# Mutating an antibody Fv against an Actinomycetes protein

The starting design is an antibody Fv that sits across the strands and loops of an unannotated protein from an Actinomycetes bacterium. Its binding effects and structures are all model predictions, not experimental findings.

Target: MSWYRVKEDFGDDQLMHRCALAYLSDDLPTGAVIRGVPELRERWNQENAFFSASLDHTIWFHRDIDSSQWHLYEMNCHAYINGRGLAFGYVFSQDGTHVATVAQETLVRLREQ

Starting design: VH: QVQLVQSGAEVKKPGASVKVSCKASGYNFTNSMISWVRQAPGQGLEWMGVIVNSIPTRYAQKLQGRVTMTTDTSTSTAYMELRSLRSDDTAVYYCARLLNRRLDVWGQGTTVTVSS VL: DIQMTQSPSSLSASVGDRVTITCRASEDVEDLLSWYQQKPGKAPKLLIYAADTLETGVPSRFSGSGSGTDFTLTISSLQPEDFATYYCQQLKTLFTFGQGTKLEIK

Numbering runs sequentially along each chain rather than by an antibody scheme. CDR-L3 lies along target M1, S2 and W3, largely through backbone hydrogen bonds, while CDR-L1 rests on target W70. CDR-H1 and CDR-H3 meet the target loop from Q94 to T97, and CDR-H3 also reaches both tryptophans. CDR-H2 covers a strand surface that includes target E74, Y90 and F92.

## Heavy I to L at position 55

Heavy I55, in CDR-H2, rests against target Y90, F92 and H98. With leucine in its place, predicted affinity holds steady. Leucine keeps target F92 and H98 but lets go of Y90, which suggests some freedom in the shape of this nonpolar side chain. The starting design remains the best design so far.

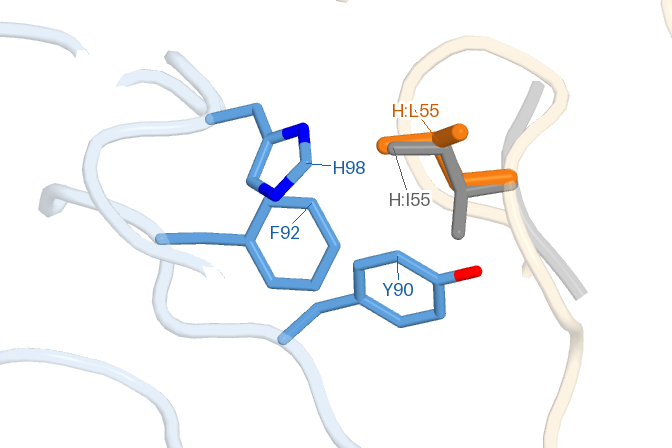
Heavy I to L at position 55, with the old side chain in gray, the new one in orange and target Y90, F92 and H98 in blue. These views use one predicted model apiece and draw its polar contacts as dashes; the description keeps to bonds found in a majority of the models.

## Light F to Y at position 95

Light F95, in CDR-L3, lies against target M1 and W3. For the tyrosine mutant, the computed strength of binding shrinks. Tyrosine stays on target W3 and hydrogen bonds to it, but both it and heavy W47 lose target M1. Hydrogen bonds shift around that methionine, and heavy N53 loses its bond to target G96. The added hydroxyl may unsettle a nonpolar cluster, and phenylalanine stays.

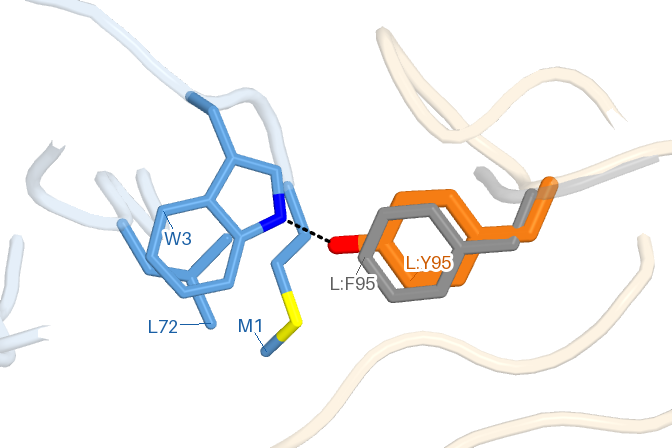
Light F to Y at position 95, with target M1, W3 and L72.

## Light T to S at position 93

Light T93, also in CDR-L3, hydrogen bonds to target S2. The serine mutant is expected to keep the affinity of the best design so far. Serine preserves that bond, probably because it too has a hydroxyl, and sits against target S2. It also bonds to the backbone of target M1, while light L94 loses its own bond there. The mutation is not kept.

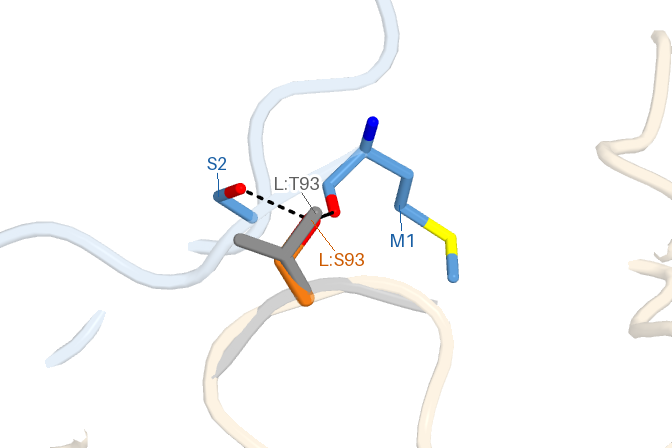
Light T to S at position 93, with target M1 and S2.

## Light L to P at position 32

Light L32, in CDR-L1, leans on target W70. Proline here makes for a worse binder in the model. It has no stable contact with the target, light E30 also comes off target W70, and light L94 loses its backbone bond to target M1. Proline's short reach and constrained backbone probably spoil the loop's fit to the tryptophan. Leucine stays.

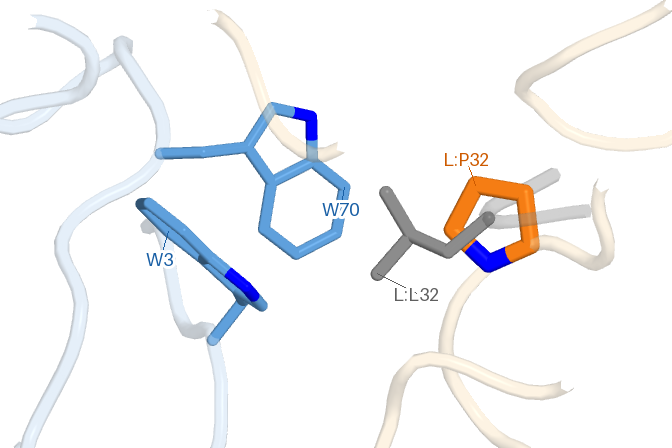
Light L to P at position 32, with target W3 and W70.

## Heavy I to V at position 55

Heavy I55 spans target Y90, F92 and H98. If it is shortened to valine, binding is predicted to stay flat. Valine holds target Y90 and F92 but no longer reaches H98. Like leucine, it keeps target F92, which may be the contact that matters most here. Isoleucine is retained.

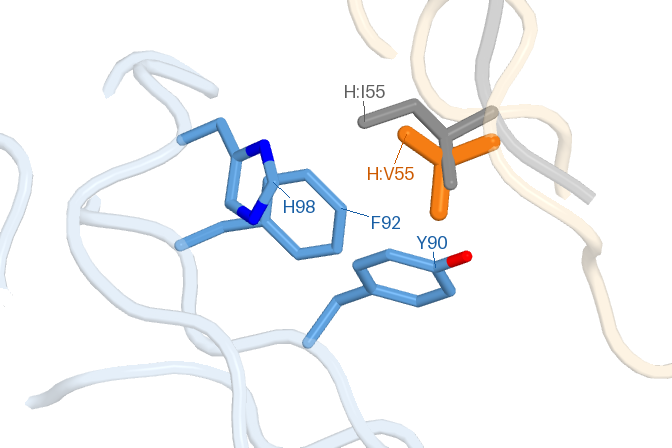
Heavy I to V at position 55, with target Y90, F92 and H98.

## Heavy N to L at position 53

Heavy N53, in CDR-H2, hydrogen bonds to the backbone of target G96. If the binder takes on leucine here, its engagement with the target is expected to be impaired. Leucine only grazes target G96 and H98, and the backbone bond from light L94 to target M1 also goes. The likely cost is the missing amide, since a hydrocarbon cannot replace its hydrogen bond. Asparagine stays.

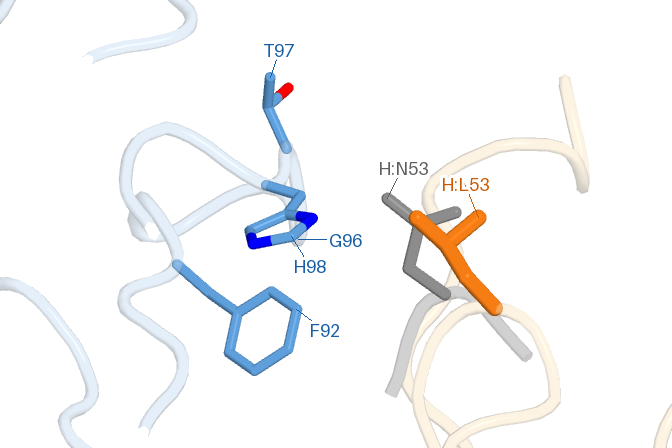
Heavy N to L at position 53, with target F92, G96, T97 and H98.

## Heavy R to Y at position 58

Heavy R58, in CDR-H2, touches target M1, forms a salt bridge with target E74 and bonds to the backbone of target M75. It also lies near the like charge of target R35. When it becomes tyrosine, modelled affinity holds steady.

Tyrosine keeps the contacts with target M1 and M75, and meets target E74 through packing and a backbone hydrogen bond. These contacts and relief from repulsion may offset the lost salt bridge. Arginine is retained.

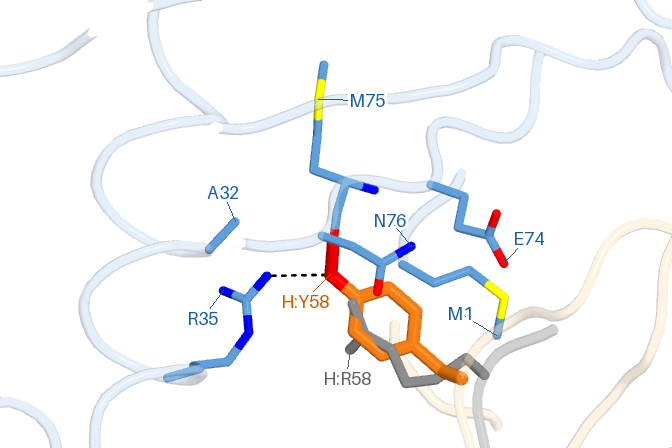
Heavy R to Y at position 58, with target M1, R35, E74 and M75.

## Light D to E at position 31

Light D31, in CDR-L1, only brushes target W70. For the glutamate mutant, the predicted strength of binding persists. The longer side chain forms a salt bridge with target R5. Elsewhere, heavy N53 gains contact with target F92 and light L94 loses its bond to target M1. A salt bridge may add little where water competes for the charges. The mutation is not kept.

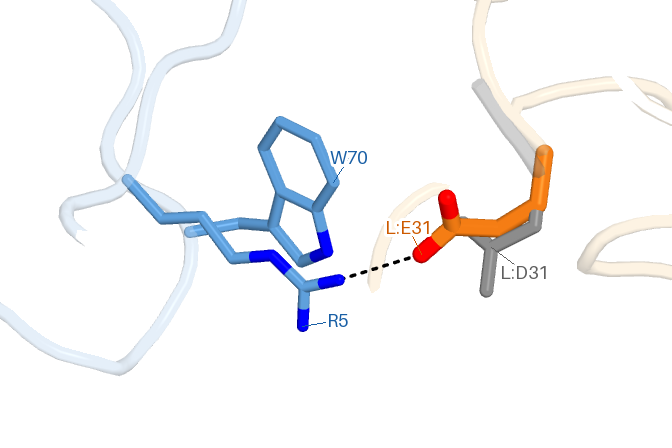
Light D to E at position 31, with target R5 and W70.

## Heavy R to V at position 101

Heavy R101, in CDR-H3, lies against target W3 and W70 and hydrogen bonds to target Q94. The valine mutant is predicted to gain a great deal of affinity.

Valine packs against all three residues, and neighbouring heavy N100 picks up a hydrogen bond to target Q94. A compact nonpolar group probably fits beside the tryptophans without the cost of confining a long, charged side chain, while the glutamine still has a polar partner. This mutant becomes the best design so far.

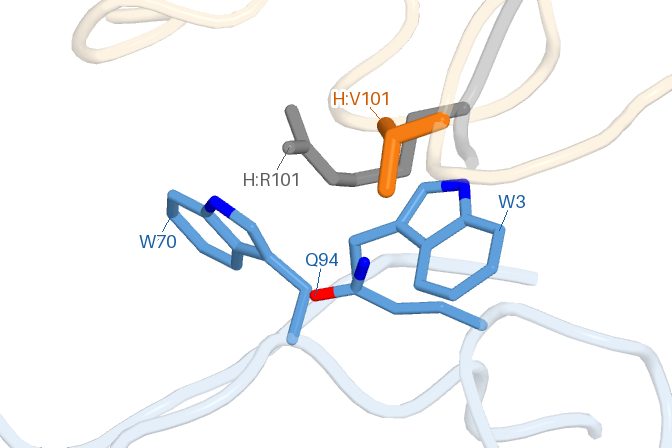
Heavy R to V at position 101, with target W3, W70 and Q94.

## Heavy I to L at position 55, alongside heavy V101

In the design carrying heavy V101, heavy I55 still touches target Y90, F92 and H98. Leucine makes for an essentially unchanged binder in the model. This time it keeps all three contacts, which supports the idea that similar aliphatic residues are interchangeable here. Isoleucine stays.

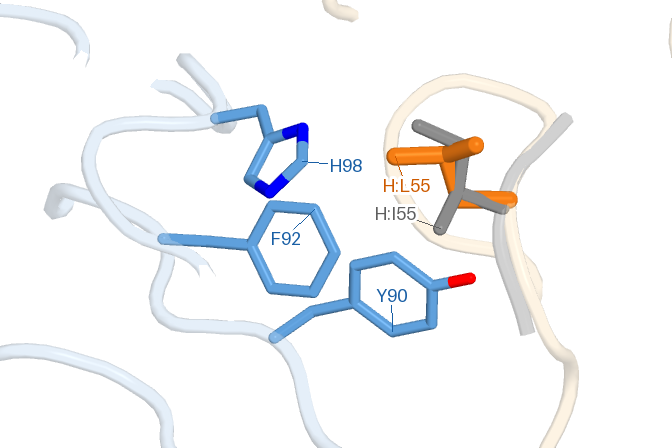
Heavy I to L at position 55, with target Y90, F92 and H98.

## Heavy N to D at position 100

Heavy N100, in CDR-H3, holds target Q94 through a bond between their backbones and a further hydrogen bond. If aspartate replaces it, computed binding stays flat. Both bonds survive, so the similar shape seems to suffice and the added charge brings no evident benefit. The mutation is not kept.

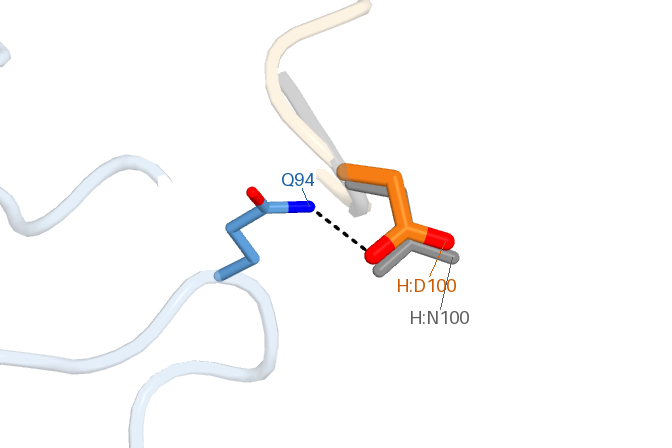
Heavy N to D at position 100, with target Q94.

## Light K to D at position 92

Light K92, in CDR-L3, hydrogen bonds to the backbone of target W3. If the binder takes on aspartate, its engagement is predicted to be impaired. The bonds to target W3 give way to a backbone bond to target S2. Light E30 leaves target W70, and CDR-H3 rearranges its contacts around target W3 and Q94. The shorter, oppositely charged residue may shift how the loop lines up with the target's N-terminus. Lysine stays.

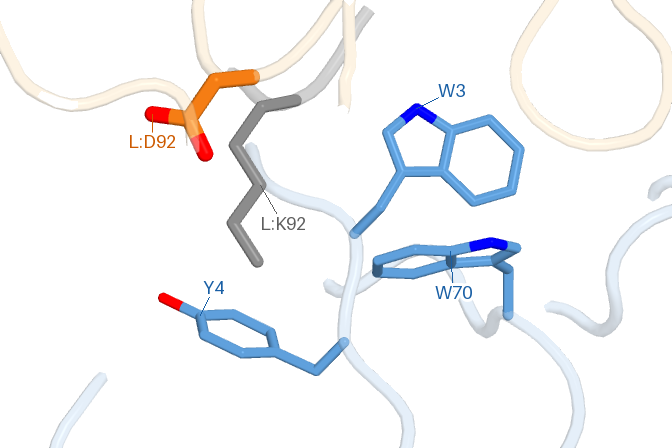
Light K to D at position 92, with target W3, Y4 and W70.

## Light L to Y at position 32

In the best design so far, light L32 touches both target W3 and W70. When it becomes tyrosine, predicted affinity falls sharply.

Tyrosine keeps both contacts and adds a hydrogen bond to target W70, so its own contacts do not explain the drop. Nearby, heavy V101 loses target Q94 and light E30 loses target W70, although other heavy residues gain packing on target W3 and Q94. The larger ring may crowd its neighbours out of a good arrangement. Leucine is retained.

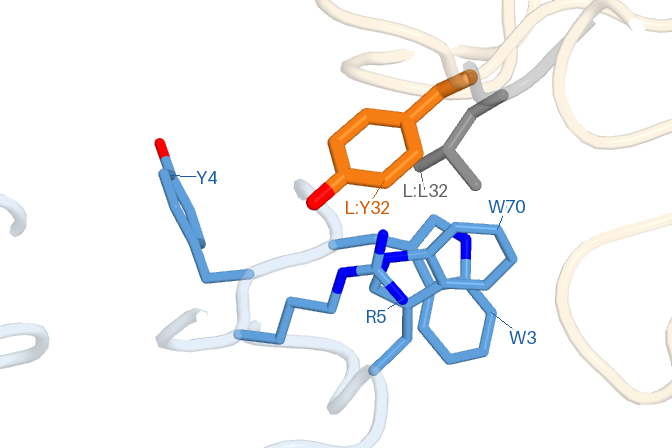
Light L to Y at position 32, with target W3, Y4, R5 and W70.

## Heavy N to T at position 31

Heavy N31, in CDR-H1, rests on target G96 and T97 and hydrogen bonds to the latter. For the threonine mutant, the modelled strength of binding persists. Threonine trades those contacts for a hydrogen bond to the backbone of target D95, so one polar hold on this loop appears to substitute for another. Asparagine stays.

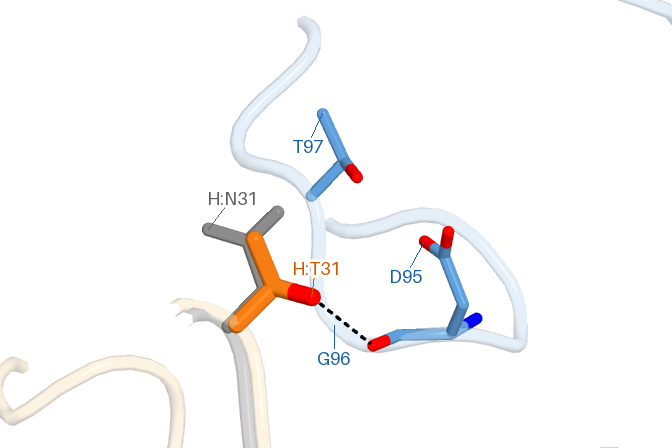
Heavy N to T at position 31, with target D95, G96 and T97.

## Heavy P to V at position 56

Heavy P56, in CDR-H2, touches target Y90. The valine mutant is expected to gain affinity for the target. Valine keeps target Y90 and adds target E74 and F92, while heavy L98 comes into contact with target W3. The branched side chain probably covers the strand surface more fully, and release from proline's backbone constraint may help. This mutant, which also carries heavy V101, becomes the best design so far.

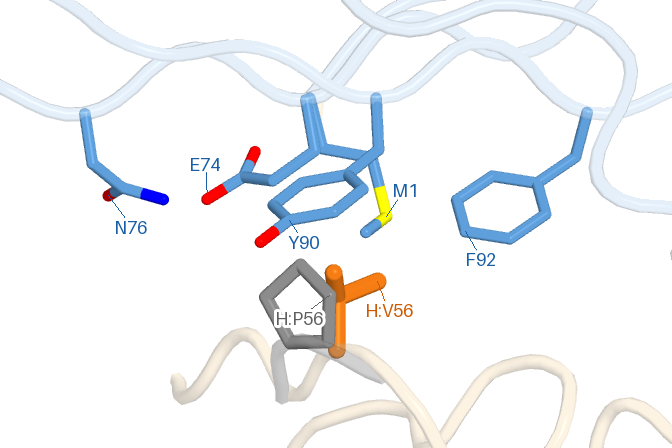
Heavy P to V at position 56, with target M1, E74, N76, Y90 and F92.

## Heavy L to M at position 99

Heavy L99, in CDR-H3, sits against target D95. Methionine is predicted to make for an unchanged binder. It touches the same residue, and the backbone of light L91 gains a hydrogen bond to target W3. Exchanging nonpolar side chains beside an aspartate probably alters little. The mutation is not kept.

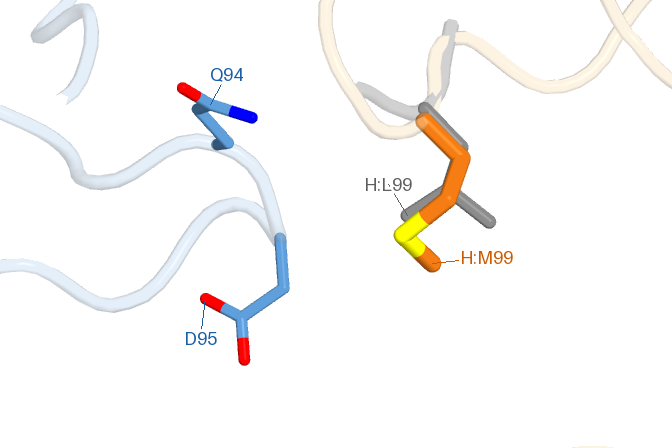
Heavy L to M at position 99, with target Q94 and D95.

## Light T to W at position 93

Light T93 hydrogen bonds to target S2. If tryptophan is introduced, binding is expected to stay flat. The ring lies against target S2 without that bond. Light K92 and L94 lose their backbone pairing with the target, and light F95 leaves target M1. New backbone bonds from light L91 to target W3 and from light K92 to target S2 may compensate. Threonine stays.

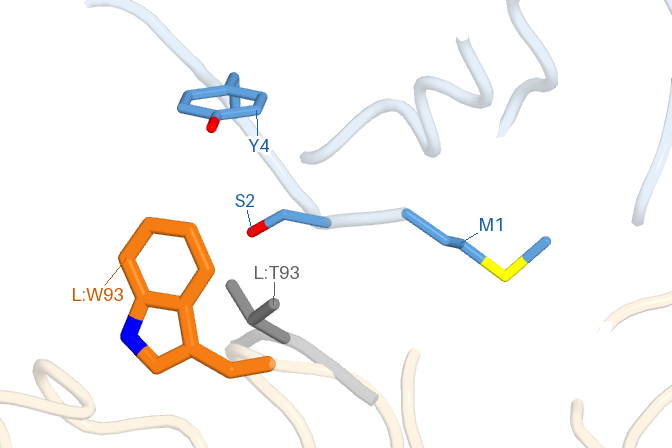
Light T to W at position 93, with target M1, S2 and Y4.

## Heavy N to Y at position 53

Heavy N53 now touches target F92 as well as bonding to the backbone of target G96. If the binder takes on tyrosine, its modelled engagement is impaired. The ring meets target F92 and H98, but the hydrogen bond is gone. Heavy I55 also loses target Y90 and F92, and heavy N31 loses its packing on target T97. As with leucine, the missing bond is a likely cause, here perhaps compounded by bulk. Asparagine is retained.

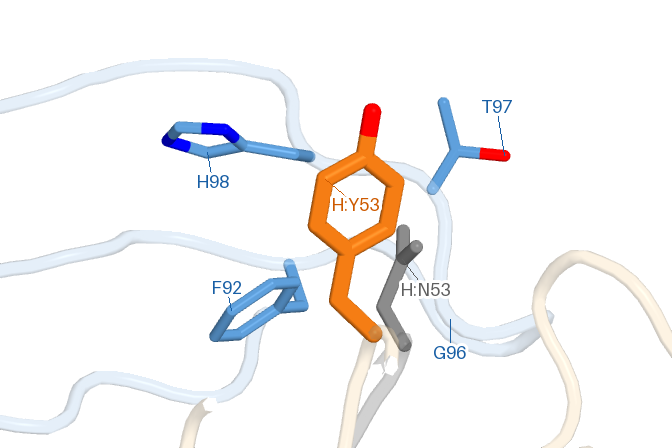
Heavy N to Y at position 53, with target F92, G96, T97 and H98.

## The design with heavy V56 and V101

The best design overall carries heavy R to V at position 101 and heavy P to V at position 56. It is predicted to bind far better than the starting design, and its interface is modelled with confidence.

Final design: VH: QVQLVQSGAEVKKPGASVKVSCKASGYNFTNSMISWVRQAPGQGLEWMGVIVNSIVTRYAQKLQGRVTMTTDTSTSTAYMELRSLRSDDTAVYYCARLLNVRLDVWGQGTTVTVSS VL: DIQMTQSPSSLSASVGDRVTITCRASEDVEDLLSWYQQKPGKAPKLLIYAADTLETGVPSRFSGSGSGTDFTLTISSLQPEDFATYYCQQLKTLFTFGQGTKLEIK

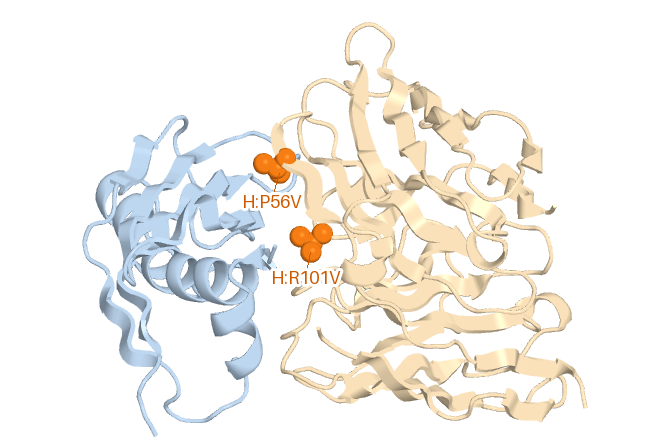
The whole final complex, with the target in pale blue, the binder in pale orange and the side chains that differ from the start as orange spheres.

## What this target wants from a binder

The predictions favor compact nonpolar side chains on two aromatic patches. Target W3 and W70 are best served by valine at heavy 101 and leucine at light 32, with phenylalanine at light 95 bridging target W3 and M1. Target Y90 and F92 favor valine at heavy 56, beside isoleucine, leucine or valine at heavy 55.

Around these patches, the predictions favor keeping hydrogen bonds to the target backbone, with asparagine at heavy 53 for target G96, lysine at light 92 for target W3, and asparagine or aspartate at heavy 100 for target Q94. Heavy 31, 58 and 99 and light 31 and 93 tolerate the mutations tried without a predicted gain.

The choices to avoid are proline and especially tyrosine at light 32, tyrosine at light 95, aspartate at light 92, and leucine or tyrosine at heavy 53. An extra hydrogen bond or salt bridge does not by itself improve modelled binding, and the gains here appear to come from side chains that fit the surface without displacing their neighbours.